Student: The target is an XRE-family helix-turn-helix transcriptional regulator from Methylobacteriaceae: MTPDDFKAWRLALGFSQQEAADRLGVSRGSVENYERGHRREDHRPVEIPLPIERSCQAVALEEADKRGDVKLLTGELKARVLRMSELLRERKVKA

The starting binder is a nanobody, numbered sequentially along its chain: QVQLQESGGGLVQPGGSLRLSCAASGTSFSSNYLGWYRQAPGKERELVASILSDGTKRYAESVEGRFTISRDNVKNTLYLQMNSLKPEDTAMYYCRDIDGDSWGQGTQVTVSS

Folding the sequences together gives this model.
């Protein structure tokens, strides 16, 4: 997950940086670093941890469900949801 | 700090149109990510439309094809053109500077059958 991907996720949901931080269980400063790609103080690179990437996906799924807005599902998450939807439909038809 | 004032709400019949305006003061919109939100009674506030600084627009599925967001950086004004209005569009509509965490006071839109 790149800094640009993170920012696109946040803005697609309509979240401020503080709202995104609250939903991910991190500080606002962490969100700022994720979107910048490095720490402001010492310019050391910041990578978005895999757990944070997974949390972004979970939040996007939750919001898509709550709002009834499947456009919030993108990339691998969208492909997975489509595949699972087909599997659930097939089991229901056979039952 | 951006200060926001909505206008253009009102009572309208189903199928009608309204144009909401959001005037900004204090700073320019030109570098901000802007959005329109709405809150119906008993519901959470929801994102309706957003526009990025590069002009990219995004819409909630419930309003896509009926609503158009736009901005005028010279007038520091954000617009929401609402067409084919339905009773379920009845809500308080808020303008927001998303990155600045600034909200307008809201303007009421009522679509009465």

How does it sit?

Tutor: Every structure and outcome here is computed, not measured. The binder covers a helix end and the following loop. Its Y33 and L52 rest on target L11, and its R58 on A12. Its Y37 and R96 hydrogen-bond to the target's G14 backbone, while R96 and D99 form salt bridges with target E19 and R10. At a second patch, binder E44 and E64 pair with target K66 and K71, Y59 bonds to K71 through its backbone, and E61 lies against the like-charged D69.

Student: Binder S28 in CDR1 has no steady contact, and R58 in CDR2 touches target A12. What's the predicted outcome of S28->I/R58->K?

Tutor: A reduction, so the starting design stays. No reliable pose emerges, leaving the cause unclear.

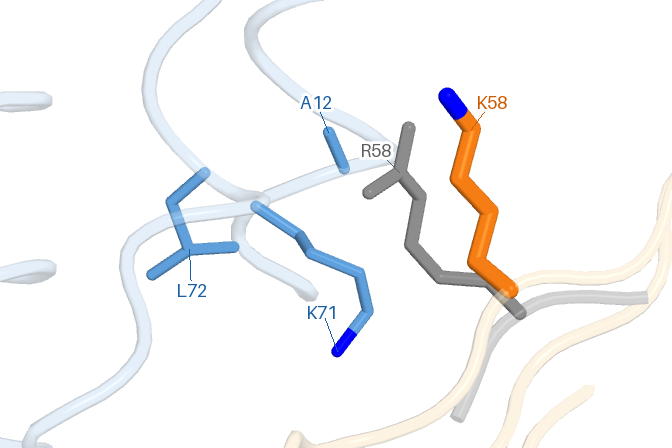
R58->K near target A12, K71 and L72, with the old side chain gray, the new one orange and target residues blue. Each close-up shows one of several predicted models, with close polar atoms joined by dashes; the text counts only contacts that most of the models share.

Student: Y59 in CDR2 bonds to target K71, and R96 in CDR3 to G14 and E19. Does Y59->F/R96->K retain less predicted affinity than the running best?

Tutor: Yes, it retains less, with no dependable pose. Lysine keeps the charge but may not bridge both partners as arginine's branched tip does.

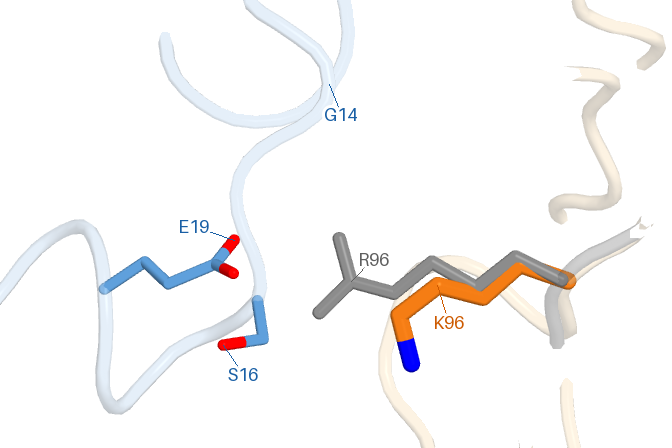
R96->K, overlaid on the earlier pose, near target G14, S16 and E19.

Student: Is R58->K/R96->S, changing the arginines at target A12 and at G14 and E19, a predicted upgrade?

Tutor: No, it's a downgrade, and its placement is uncertain. Serine is short and uncharged, though either substitution could be responsible.

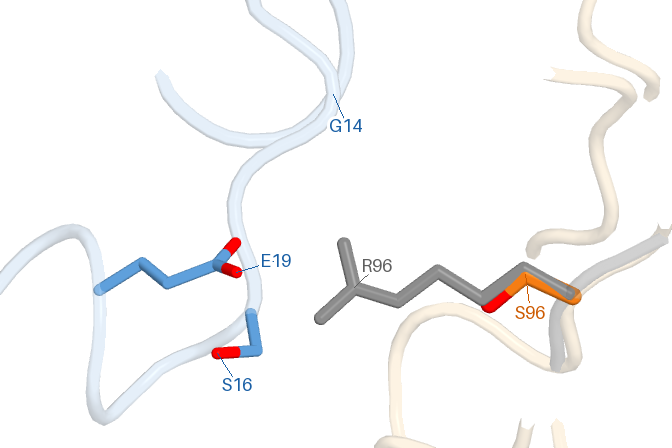
R96->S, overlaid on the earlier pose, near target G14, S16 and E19.

Student: L52 in CDR2 packs against target L11. Does L52->V weaken the modelled interaction?

Tutor: No, it tightens, and this becomes the running best. The smaller valine only grazes L11, so the contacts don't explain the gain.

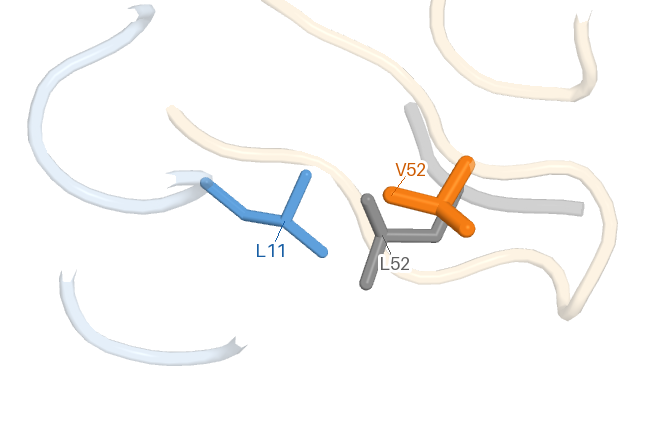
L52->V beside target L11.

Student: Y33 in CDR1 now packs on target L11 and bonds to the L11 and G14 backbones, while R58 touches A12. Does Y33->N/R58->Q reduce the predicted hold?

Tutor: No, the hold becomes firmer, and both substitutions carry forward. N33 and Q58 keep the packing, though the tyrosine's bonds go. Binder R96 regains its G14 bond, E64 packs on K71, and I98 shifts from S16 to L11. Smaller side chains may let the binder settle closer, but neither is tested alone.

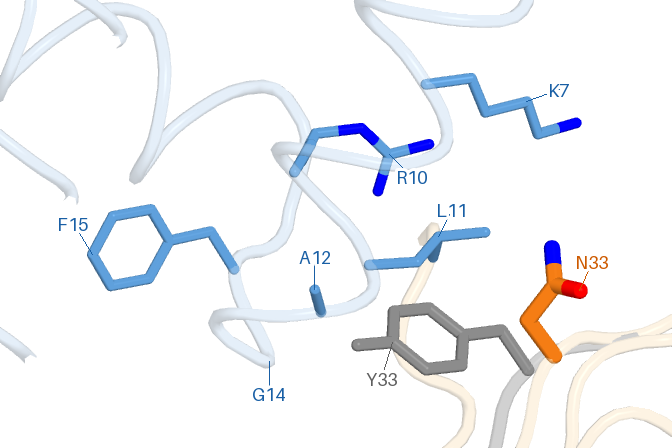
Y33->N near target R10, L11, A12 and G14.

Student: F29 in CDR1 has no steady target contact. What's the predicted outcome of F29->L?

Tutor: No meaningful shift, and the running best stands. Leucine also stays clear of the target.

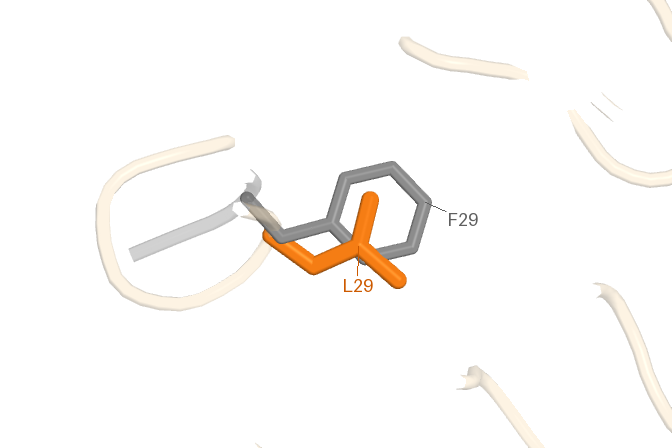
F29->L, with no target residue close enough to draw.

Student: Q58 rests on target A12. Does Q58->Y retain less predicted affinity?

Tutor: No, it retains about the same and isn't kept. Tyrosine bonds to target D69 and packs on K71 and L72, and binder E61 gains a backbone bond to D69. These may merely offset leaving A12.

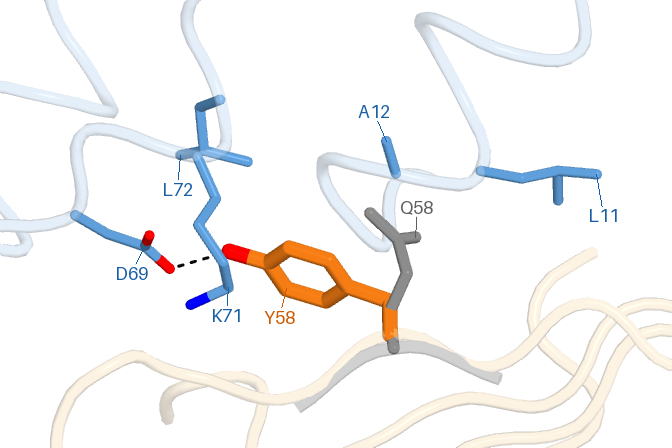
Q58->Y among target L11, A12, D69, K71 and L72.

Student: S28, F29 and L34 in CDR1 lack steady contacts, while V52 packs on target L11. Is S28->T/F29->L/L34->T/V52->L a predicted upgrade?

Tutor: Yes, it's an upgrade, and all four carry forward. The restored leucine packs on L11, and the others remain off the interface. Binder D101 now meets target S16, near the like-charged E19, while Q58 and I98 loosen from A12 and L11. The loops may be settling differently, but no single substitution earns the credit.

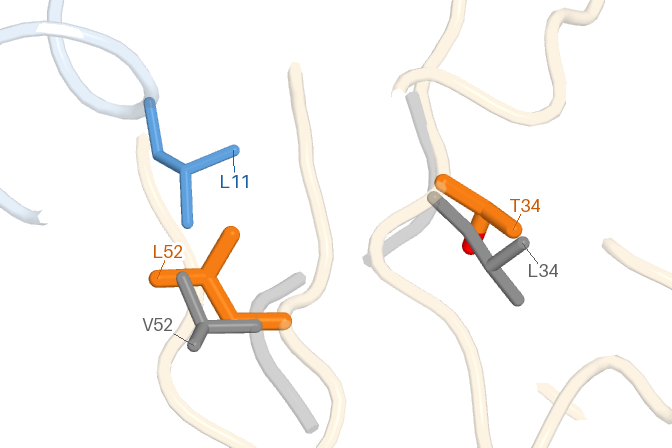
V52->L and L34->T, with target L11.

Student: Q58 now brushes target L11 and A12, and I98 in CDR3 skims R10, L11 and G14 through S16. Does Q58->Y/I98->F weaken the modelled interaction?

Tutor: Yes, greatly, and no trustworthy pose remains. Tyrosine was tolerated earlier, so I suspect phenylalanine crowds the target loop.

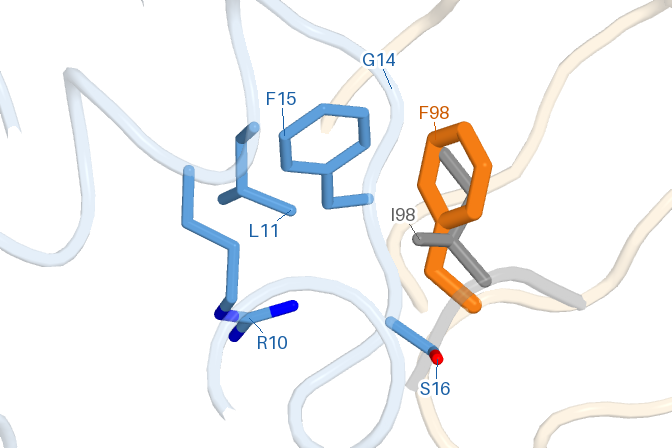
I98->F, overlaid on the earlier pose, near target R10, L11, G14, F15 and S16.

Student: Does Y59->Q/I98->V, at the bond to target K71 and that same light contact, reduce the predicted hold?

Tutor: Yes, the hold is reduced. Q59 keeps the backbone bond, and valine no longer reaches G14. Losing either the ring or some of isoleucine's bulk could be the cost.

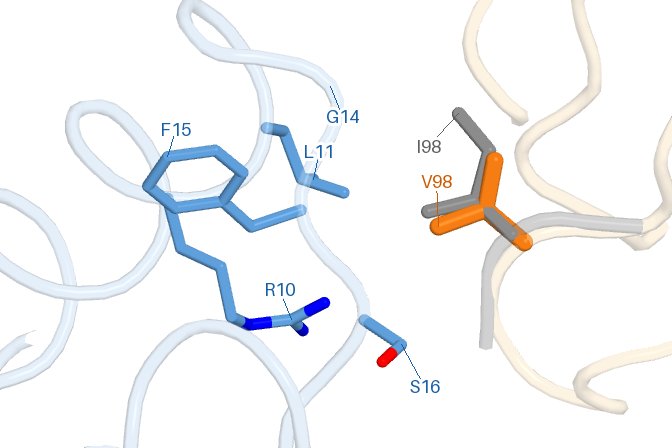
I98->V near target R10, L11, G14, F15 and S16.

Student: Y59 bonds to target K71, and G100 in CDR3 has no steady contact. What's the predicted outcome of Y59->F/G100->K?

Tutor: An improvement, giving a new running best. F59 keeps the backbone bond, so the hydroxyl looks dispensable. K100 makes no steady contact, but binder D101 gains a hydrogen bond to S16 while D99 loses its salt bridge with R10. Replacing flexible glycine may reshape CDR3.

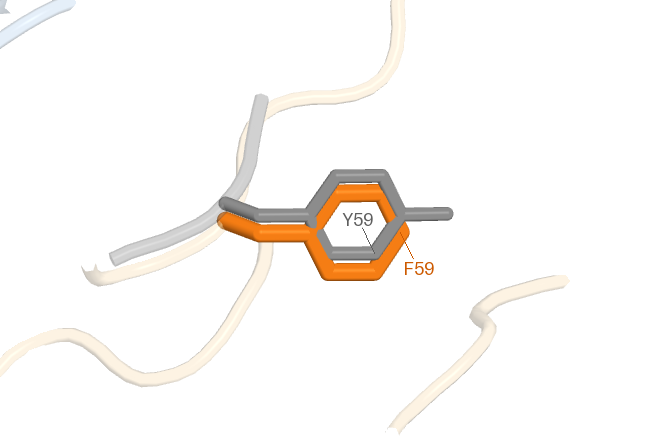
Y59->F, with no target residue close enough to draw.

Student: L52 touches target L11, F59 bonds to K71, R96 to G14 and E19, and D101 to S16. Does L52->T/F59->L/R96->D/D101->L retain less predicted affinity?

Tutor: Yes, far less, with no credible pose. Aspartate would likely repel E19, and leucine's side chain cannot bond to S16, though four changes blur the cause.

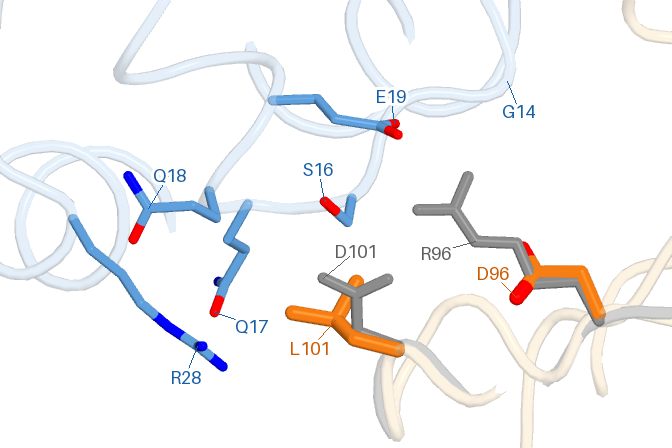
R96->D and D101->L, overlaid on the earlier pose, near target G14, S16, Q18 and E19.

Student: Is L52->I/R96->Q, at target L11 and at G14 and E19, a predicted upgrade?

Tutor: No, it's a steep downgrade without a settled pose. Isoleucine stays hydrophobic, so glutamine's missing charge is the likelier cause.

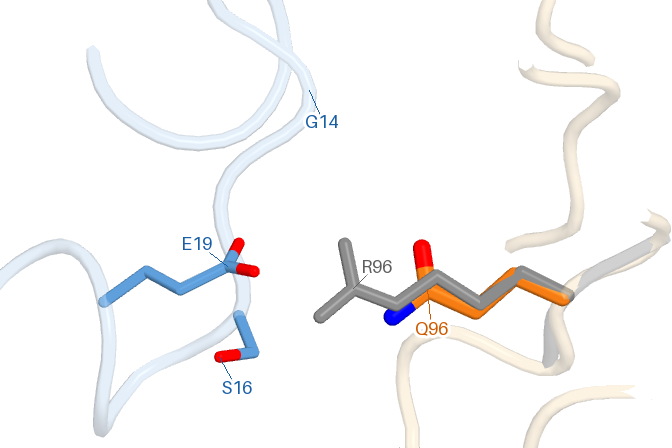
R96->Q, overlaid on the earlier pose, near target G14, S16 and E19.

Student: Does R96->N/D101->S, changing the partners of target G14, E19 and S16, weaken the modelled interaction?

Tutor: Yes, severely, and the pose is unresolved. Both replacements can hydrogen-bond, but may be too short, and neither can form a salt bridge with E19.

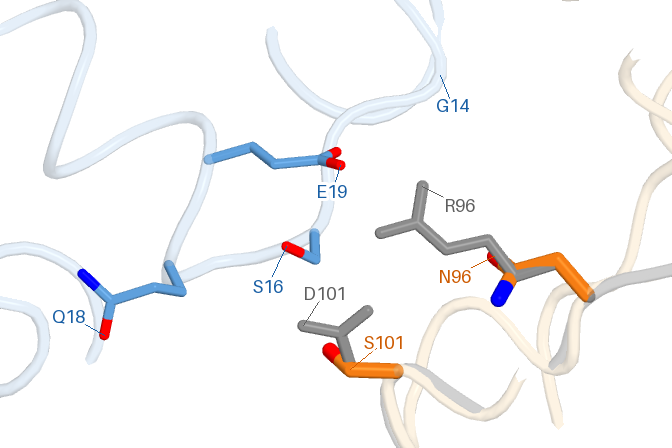
R96->N and D101->S, overlaid on the earlier pose, near target G14, S16, Q18 and E19.

Student: Q58 now bonds to the target's L11 backbone, and F59 to K71. Does Q58->W/F59->E reduce the predicted hold?

Tutor: Yes, the hold is reduced. E59 keeps the backbone bond, but tryptophan only brushes A12, D69, K71 and L72, and binder E61 loses a salt bridge with K71. Losing that and glutamine's bond probably contributes.

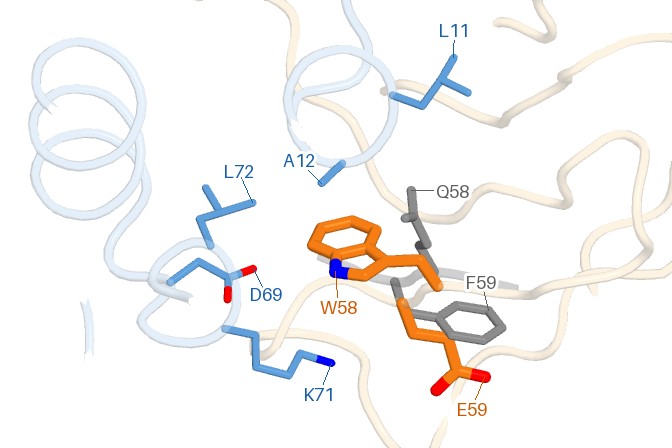
Q58->W and F59->E near target L11, A12, D69, K71 and L72.

Student: S31 in CDR1 has no steady contact, N33 and Q58 meet target L11, and F59 bonds to K71. What's the predicted outcome of S31->D/N33->Y/Q58->I/F59->Y?

Tutor: A large reduction. D31 stays clear, Y59 keeps its bond, and I58 only grazes L11 and A12. Y33 bonds to the L11 backbone and packs on L11 and G14, but binder R96 loses its G14 bond, and D101 gives way to I98 at S16. The tyrosine at 33 may be displacing CDR3.

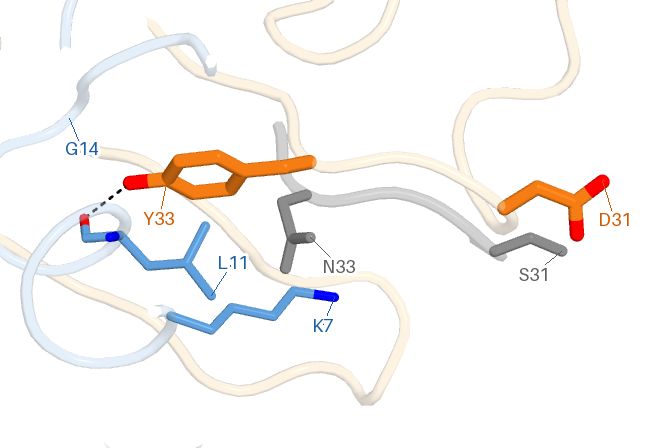
N33->Y and S31->D, with target K7, L11 and G14.

Student: N33 packs on target L11, and R96 holds G14 and E19. Does N33->P/R96->K retain less predicted affinity?

Tutor: Yes, much less, with no convincing pose. Proline may distort CDR1, and lysine again may be a poor stand-in for arginine.

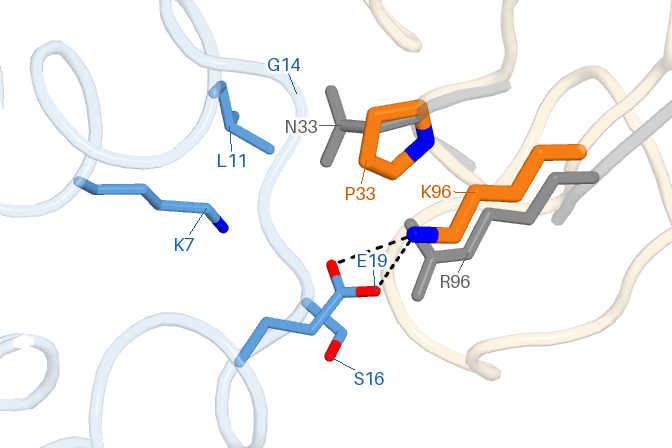
N33->P and R96->K, overlaid on the earlier pose, near target K7, L11, G14, S16 and E19.

Student: Which design is best overall?

Tutor: The one carrying S28->T/F29->L/Y33->N/L34->T/R58->Q/Y59->F/G100->K, with leucine back at 52. It has a confidently modelled interface and is predicted to bind far better than the start: QVQLQESGGGLVQPGGSLRLSCAASGTTLSSNNTGWYRQAPGKERELVASILSDGTKQFAESVEGRFTISRDNVKNTLYLQMNSLKPEDTAMYYCRDIDKDSWGQGTQVTVSS

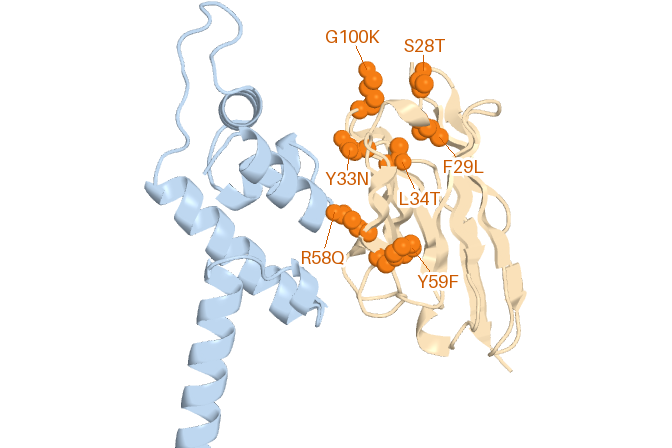
The final complex, with the target pale blue, the binder pale orange and side chains that differ from the start as orange spheres.

Student: What does this target want from a binder?

Tutor: The predictions favor arginine at binder position 96, linking the target's G14 backbone and E19, supported by Y37 at G14 and D101 at S16. Every variant replacing that arginine fares worse, though each carries other substitutions too.

Around target L11, they favor a compact asparagine at 33, a hydrophobic leucine or valine at 52, and a glutamine at 58 that can bond to the backbone. At the lysine patch, they favor acidic binder residues, E44 for K66 and E61 and E64 for K71. Position 59 bonds through its backbone, though the better designs keep an aromatic ring there.

They argue against replacing R96, even with lysine, and more tentatively against resizing I98 or putting tryptophan or isoleucine at 58. Extra contacts alone don't ensure a better prediction.